Editing a minibinder against an actinomycete SMI1/KNR4 family protein

The surface covered by this binder ran from a helical stretch of the target across neighboring strands and loops. It mixed aspartates and glutamates with small polar residues and a few hydrophobic side chains. The target was an SMI1/KNR4 family protein from Actinomycetes, and the binder was a helical miniprotein of 75 residues.

Target sequence: MLTDLERVLPRLREHRIAGGRGIDWVSIESDLGTRLPSDFIELAEAYPRFSLDDFLSVHIPEPGGERFFTAGVRETLDELSDLRDSGMSHEHVPYPEPGGLFPWGDSAEGDTFYWRTTGGHPDAWTILVSGHNDDWCAYQGTVTEYLAGLLAGTVSPDGLPPDFPREAPTLDFD

Starting binder: MKIKNKDPKELLKELEKLAIKVFNDYVEEGGEPKKFPRYKIRLRRQLRFNTENPELVDFFLELLEKMAEEYEKKR

A model of the two together, with the target as the first chain:
């Protein structure tokens, strides 16, 4: 599931961790009430948290930091709830409400990258990006497909800064 | 945050001055007070990146949010 992403971002592959990172997924799933998509689990077991172009941060849990991860998910869901209370969520609701949004990434500019938790299985979840200028853009695919497509130029970066992604993307691990 | 005083009264004055400046800059740049809840997300992320005191960030954002609400009621 990571092949297309690693092809367009070969520097990522240089940091691939073999044998898994030992994240306690049972604890995360129990805390949040759901499994996460299998491509995201594969990504998280291969790489620590990273950001692209000092802009898009992918929220990957750390082994031993599962509570920090789930707390971060809840904080972002609270942000969405506040937007909804202000009439600014465009009818989107926070997970775990039915079809609610579940965050997986953000930017310092206020963009938030979500899954739409529709369908019966997390592997059927799709992408919705809540842009900081209030541009809400859907993508029918997985996180790893979305990231690979953005970097390859096959997915529209609508609602994102005009200079993202760079032709030679930068990669930073936290 | 450039807040250096430990005196609560001086800290509040500094926060209020900063809030007024940030709100005025937001409006001057074309920001809509009705859309401040969206801008708050950006501010929180940027302020938390630059400070280690999240309670001050949260308090500051509450001041700004109230200013935006009052501004809207007067229009």
């Amino acid at each position: 599931m990571l092949t297309d992403l690693e092809r367009v971002l070969p520097r990522l592959r240089e940091h691939r961790i073999a044998g898994g990172r030992g994240i306690d997924w049972v604890s995360i799933e129990s805390d949040l009430g759901t499994r996460l998509p299998s491509d995201f689990i594969e990504l998280a077991e291969a790489y620590p948290r990273f950001s692209l172009d000092d802009f898009l941060s992918v929220h990957i849990p750390e082994p031993g930091g599962e509570r920090f991860f789930t707390a971060g998910v809840r904080e972002t869901l609270d942000e969405l709830s506040d937007l909804r209370d202000s009439g600014m969520s465009h009818e989107h609701v926070p997970y775990p409400e039915p079809g609610g949004l579940f965050p997986w990434g953000d930017s310092a500019e206020g963009d938030t990258f979500y899954w739409r938790t529709t369908g019966g299985h997390p592997d059927a979840w799709t992408i919705l990006v809540s842009g900081h200028n209030d541009d809400w853009c859907a993508y029918q695919g997985t996180v790893t497909e979305y990231l690979a497509g953005l970097l390859a130029g096959t997915v529209s970066p609508d609602g994102l800064p005009p200079d993202f992604p760079r032709e030679a993307p930068t990669l930073d691990f936290d | 945050m450039k807040i250096k005083n430990k005196d609560p009264k001086e800290l509040l004055k500094e926060l209020e001055k900063l809030a007024i400046k940030v709100f005025n800059d937001y409006v001057e740049e074309g920001g809509e007070p009705k859309k401040f809840p969206r801008y708050k997300i950006r501010l929180r992320r940027q302020l938390r990146f630059n400070t280690e005191n999240p309670e001050l960030v949260d308090f500051f954002l509450e001041l700004l949010e109230k200013m935006a609400e009052e501004y809207e009621k007067k229009r």

Every structure here was a prediction, and effects on binding were computed from those models rather than measured. At each step, a script edited the best design so far, called the reference, and the variant was compared with it.

Step 1. K35V/R38D/R42N was predicted to be very harmful. All three sites lay in the binder's second helix, where Lys35 had rested against target Met88 and Arg42 against target Glu109. Between them, Arg38 had touched the target's Leu83, Met88 and Asp134 and hydrogen-bonded to its Ser130 and Gly131 backbone. The variant could not be placed reliably. An aspartate near target Asp134 may have been repelled, though the edits could not be judged separately.

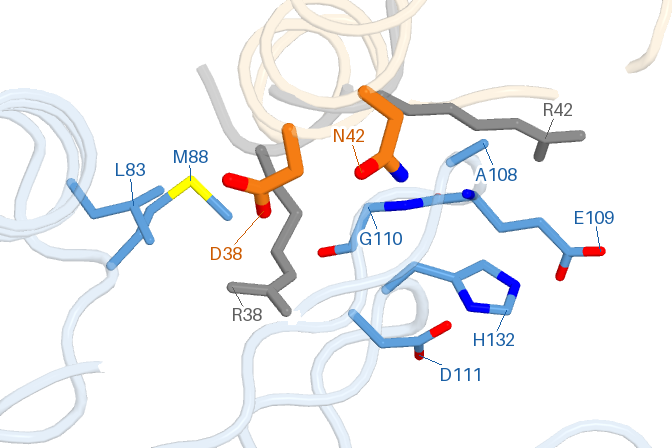
R38D and R42N overlaid on the reference pose near target Leu83, Met88 and Glu109, with old side chains gray, new ones orange and target residues blue. Dashes in these pictures mark polar contacts in a single prediction; the text follows the consensus of the predictions, so the two can differ.

Step 2. E28K/R45N/R48K was computed to be strongly unfavorable. Binder Glu28, in the first helix, had made no lasting contact. In the second, Arg45 had formed salt bridges with target Glu79 and Asp106 and hydrogen bonds to target Thr112 and the backbone of Ser107 and Asp111, while Arg48 had paired with target Glu75. No dependable complex emerged to show which change mattered.

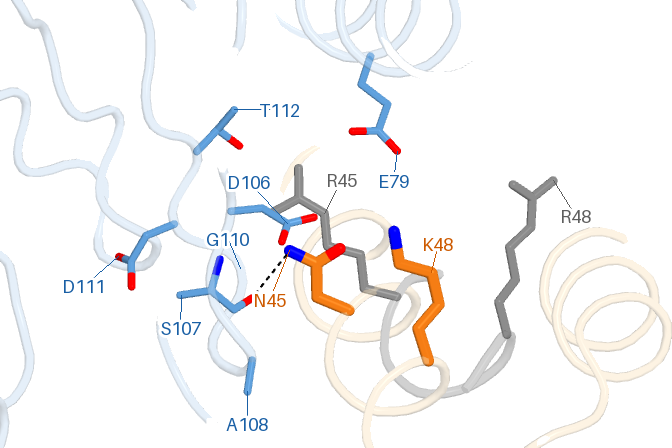
R45N and R48K with target Glu79, Asp106, Ser107 and Thr112.

Step 3. The combination E16Y/V22I/R38G was predicted to be very harmful, leaving the binder's position uncertain. Neither Glu16 nor Val22, in its first helix, had touched the target consistently. That made the loss of binder Arg38 the likeliest cause, since glycine has no side chain to donate hydrogen bonds and also tends to weaken helices.

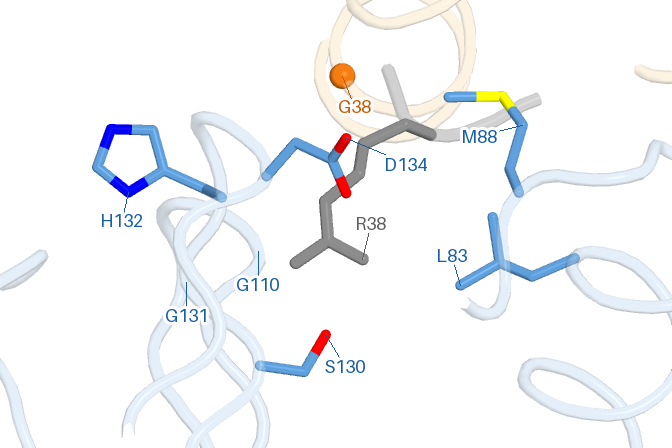
R38G overlaid on the reference pose, with target Leu83, Ser130, Gly131 and Asp134.

Step 4. I41L/R48K/R75K was computed to be unfavorable. In the binder's second helix, Leu41 kept the isoleucine's contacts with target Glu79 and Leu83 and added Gly110. Binder Lys48 only grazed target Glu75, and the binder's last residue, now Lys75, still had no regular partner. Unedited binder Arg45 lost its salt bridge to target Asp106, so the edits may have shifted how the helix sat.

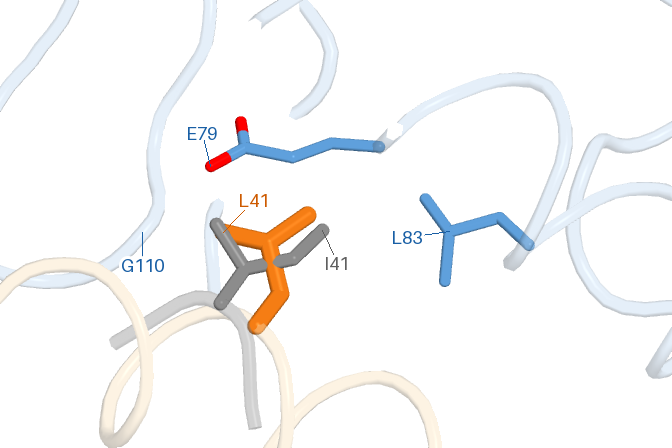
I41L beside target Glu79, Leu83 and Gly110.

Step 5. With I41K/R42H/R44N, the effect was computed to be strongly unfavorable, and no reliable pose remained. The binder's Ile41 had lain against target Glu79 and Leu83, its Arg42 against Glu109, and its Arg44 had just brushed Glu75 and Glu79. Putting a charge against the target's leucine was one plausible cost among the three changes.

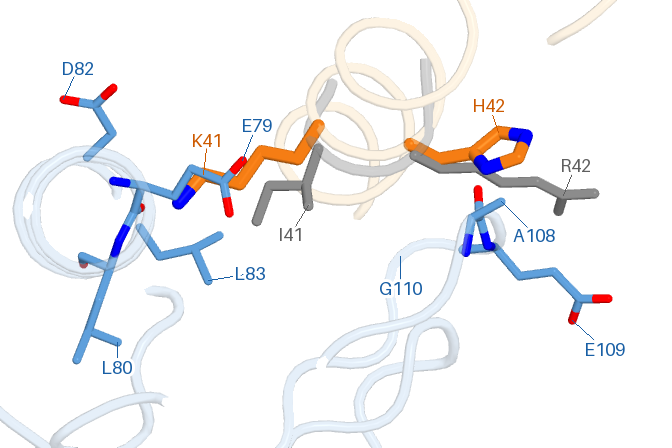
I41K and R42H overlaid on the reference pose, with target Glu79, Leu83 and Glu109.

Step 6. R45N/R48K/K74S was predicted to be harmful. Binder Asn45 kept the hydrogen bond to the target's Ser107 backbone and touched Ala108, but lacked the arginine's salt bridges. Binder Lys48 scarcely reached target Glu75, and binder Arg38 no longer lay against target Asp134. Position 74, in the third helix, had no steady contact either way. The penalty could not be assigned to any one edit.

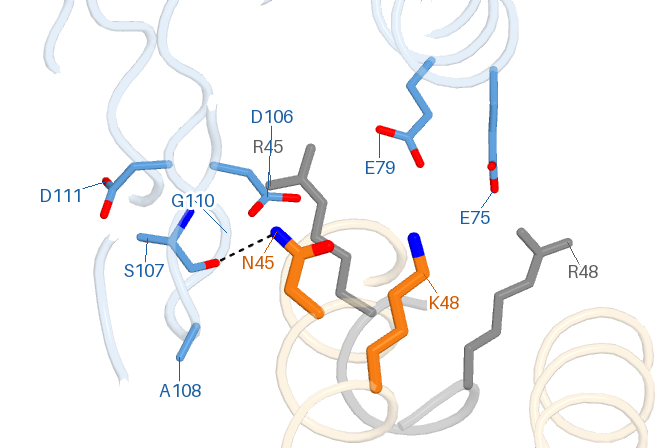
R45N and R48K with target Glu75, Glu79, Asp106 and Ser107.

Step 7. K35V/R38T/R42H was computed to be highly unfavorable. The binder residues that had met target Met88, Leu83 and Glu109 were replaced, and the model gave no trustworthy placement. Threonine was probably too short to reach target Ser130 and Gly131 as Arg38 had, although the accompanying edits may have contributed.

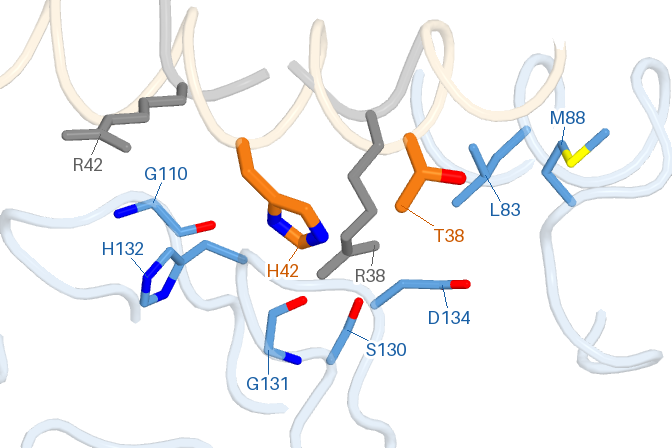
R38T and R42H with target Leu83, Met88, Ser130 and Asp134.

Step 8. On its own, I41R was predicted to be very harmful, with no convincing bound arrangement. A positive charge near target Glu79 might look attractive, but the binder's isoleucine had also covered target Leu83. The result suggested that this spot needed a compact hydrophobic side chain despite its acidic surroundings.

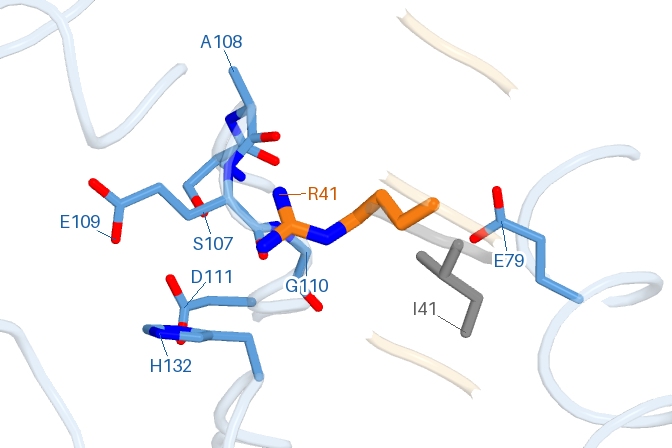
I41R overlaid on the reference pose, with target Glu79, Glu109 and Gly110.

Step 9. The single edit R42K was predicted to be harmless. Binder Lys42 leaned on target Glu109 as the arginine had and added a salt bridge to it. That brought no clear gain, perhaps because water competes for such charges, and the edit was not kept.

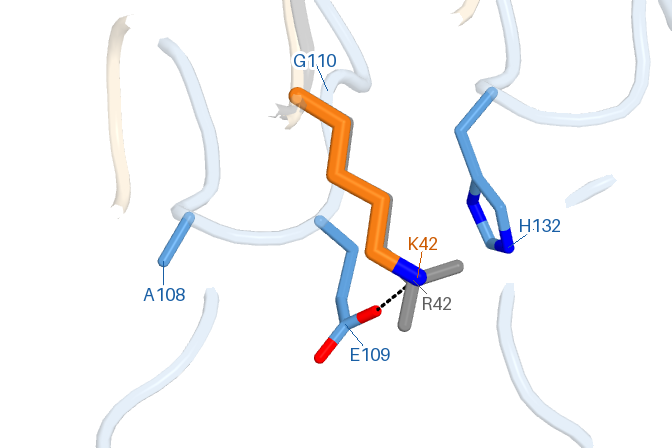
R42K near target Ala108, Glu109, Gly110 and His132.

Step 10. R45F was computed to be strongly unfavorable, and the binder's placement became unreliable. Its Arg45 had reached into a polar site formed by target Glu79, Asp106, Thr112 and nearby backbone. A bulky ring with no hydrogen-bond donor probably fitted poorly among those groups.

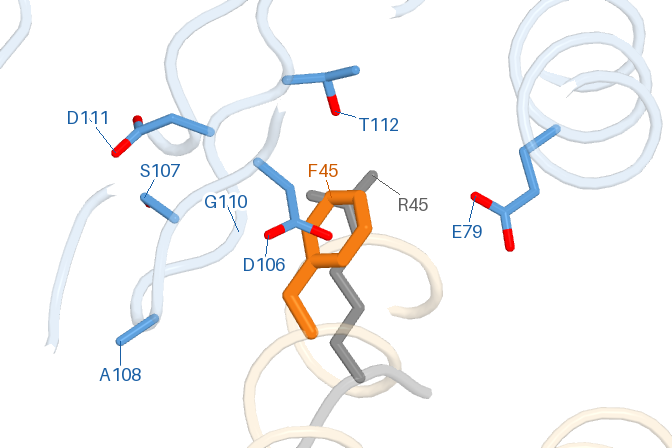
R45F with target Glu79, Asp106, Ser107 and Thr112.

Step 11. Together, R38H/K40G/R42N were predicted to be very harmful, yielding no credible pose. Binder Lys40 had only skimmed target Asp82, but glycine there could have loosened the helix. Shorter side chains at binder positions 38 and 42 may also have fallen short of target Ser130, Gly131 and Glu109.

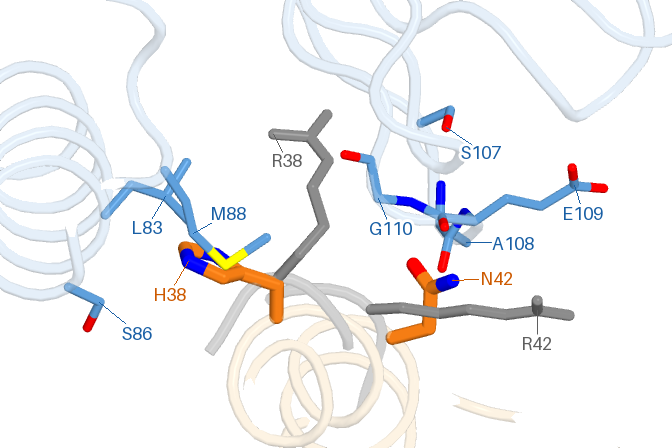
R38H and R42N overlaid on the reference pose, with target Leu83, Met88 and Glu109.

Step 12. R48P was computed to be roughly neutral. The binder's salt bridge to target Glu75 disappeared, and proline formed no lasting contact in its place. That pairing therefore seemed dispensable, although the contacts did not explain why a helix-breaking residue was tolerated. The starting design remained the reference.

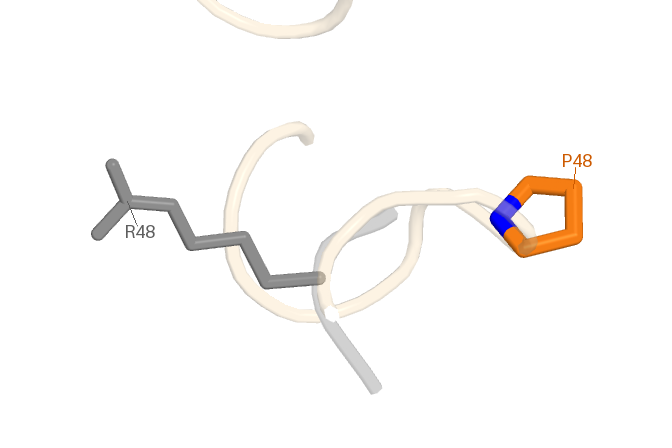
R48P with the old binder overlaid on the new pose and no target residue near enough to draw.

Step 13. On its own, R45N was predicted to be helpful and became the reference. Binder Asn45 gave up the salt bridges but kept the hydrogen bond to the target's Ser107 backbone and the contact with Gly110. Elsewhere, binder Lys2 paired with target Asp172, Lys34 met target Met88 and Phe49 met target Asp54, while binder Pro37 and Arg38 lost some packing. A small polar residue may have let the binder settle differently. The losses in steps 2 and 6 thus appeared to depend on the accompanying edits.

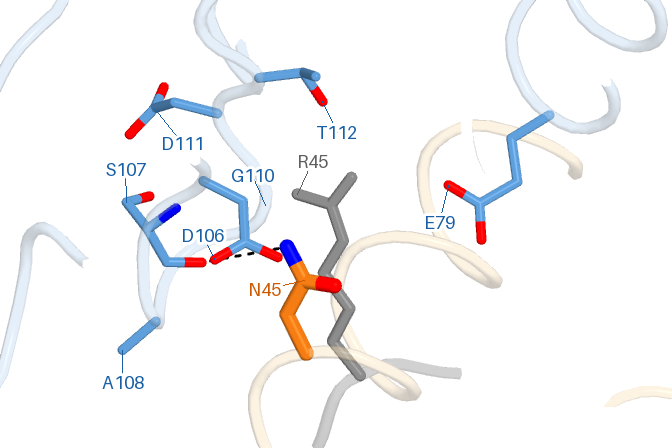
R45N with target Glu79, Asp106, Ser107 and Gly110.

Step 14. A19L/F36Y/F49R was computed to be favorable, and all three edits were carried forward. In the binder's second helix, Phe49 had rested on target Asp54 and Ala108. Arg49 kept the Ala108 contact, formed a salt bridge with target Asp106 and hydrogen-bonded to target Ser57 and the Phe55 backbone. Giving Asp106 a charged partner again plausibly helped, even as binder Lys2 lost its pairing. Binder positions 19 and 36 had no steady target contact before or after, but indirect contributions could not be excluded.

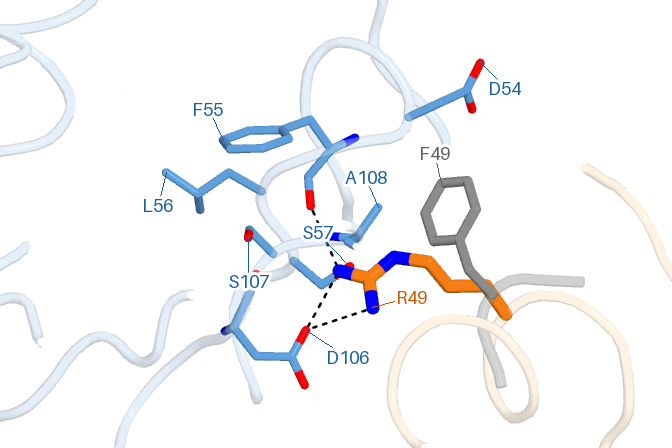
F49R with target Asp54, Phe55, Ser57 and Asp106.

Step 15. N45R/R48K/E65K was predicted to be helpful, giving a new reference. The restored binder Arg45 recovered its hydrogen bonds and its salt bridges to target Glu79 and Asp106, now sharing the latter with binder Arg49, which lost its bond to target Phe55. Binder Lys48 maintained the pairing with target Glu75, and binder Gln46 gained contact with target Ala108. Position 65, in the third helix, stayed out of the interface. Two arginines may have suited this acidic patch, though no edit was isolated here.

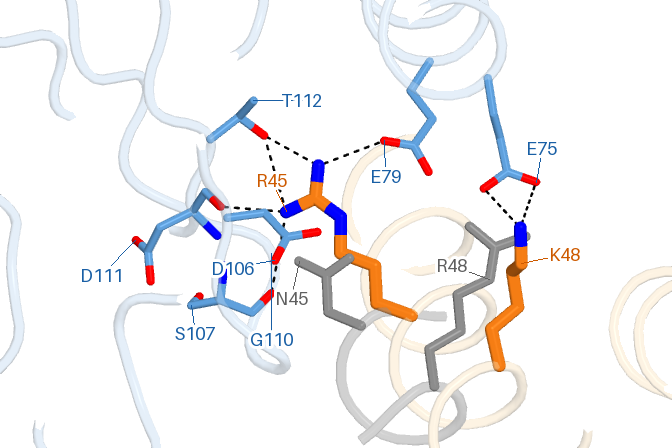
N45R and R48K with target Glu75, Glu79, Asp106 and Thr112.

Step 16. M1N/K40Y/R44S was computed to be highly unfavorable and was not kept. In the reference, binder Met1 and Lys40 had only grazed target Asp174 and Asp82, whereas binder Arg44 had touched target Glu75 and formed a salt bridge with Glu79. Losing that arginine was the simplest explanation, but there was no reliable pose to confirm it.

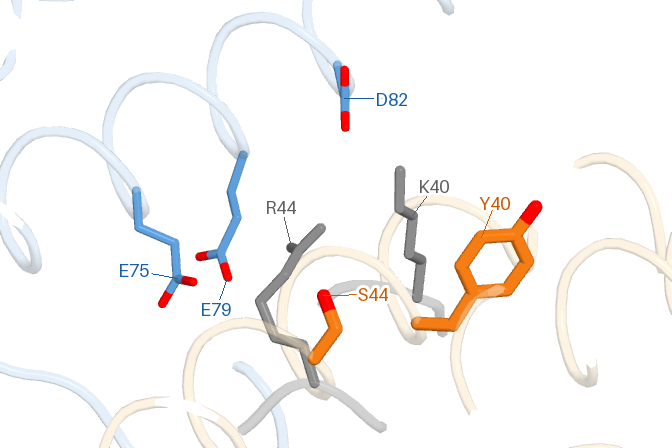
R44S and K40Y overlaid on the reference pose, with target Glu75, Glu79 and Asp82.

The best design came from step 15. It differed from the start by A19L/F36Y/R48K/F49R/E65K, a set computed to be strongly favorable, and its interface was predicted with confidence.

Final binder: MKIKNKDPKELLKELEKLLIKVFNDYVEEGGEPKKYPRYKIRLRRQLKRNTENPELVDFFLELLKKMAEEYEKKR

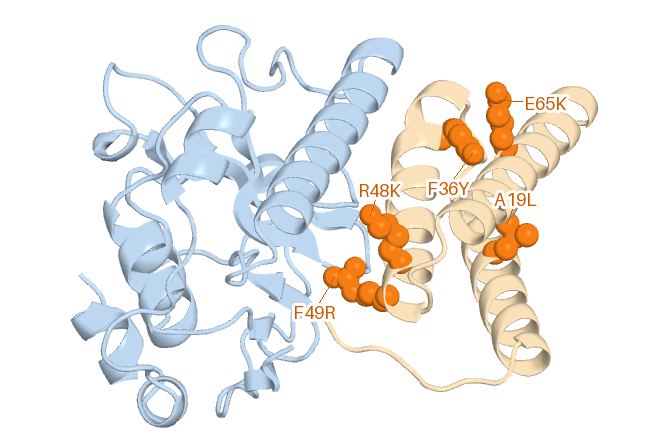
The whole final complex, with the target pale blue, the binder pale orange and side chains that differ from the start as orange spheres.

Overall, the predictions favored one positively charged helix laid across the target's acidic surface, with a compact hydrophobic residue such as binder Ile41 against target Leu83 and Glu79. They favored keeping binder Arg38 within reach of target Ser130, Gly131 and Asp134, although it was never edited alone. Binder position 45 suited a hydrogen-bond donor: asparagine did better in the starting background, while the best design used arginine alongside Arg49 at target Asp106. Binder Arg44, facing target Glu79, also seemed worth keeping, whereas position 42 accepted lysine and position 48 could spare its salt bridge. The changes to avoid, by these predictions, were a positive charge at binder position 41, phenylalanine at 45, and combinations that put a shorter or acidic residue at 38.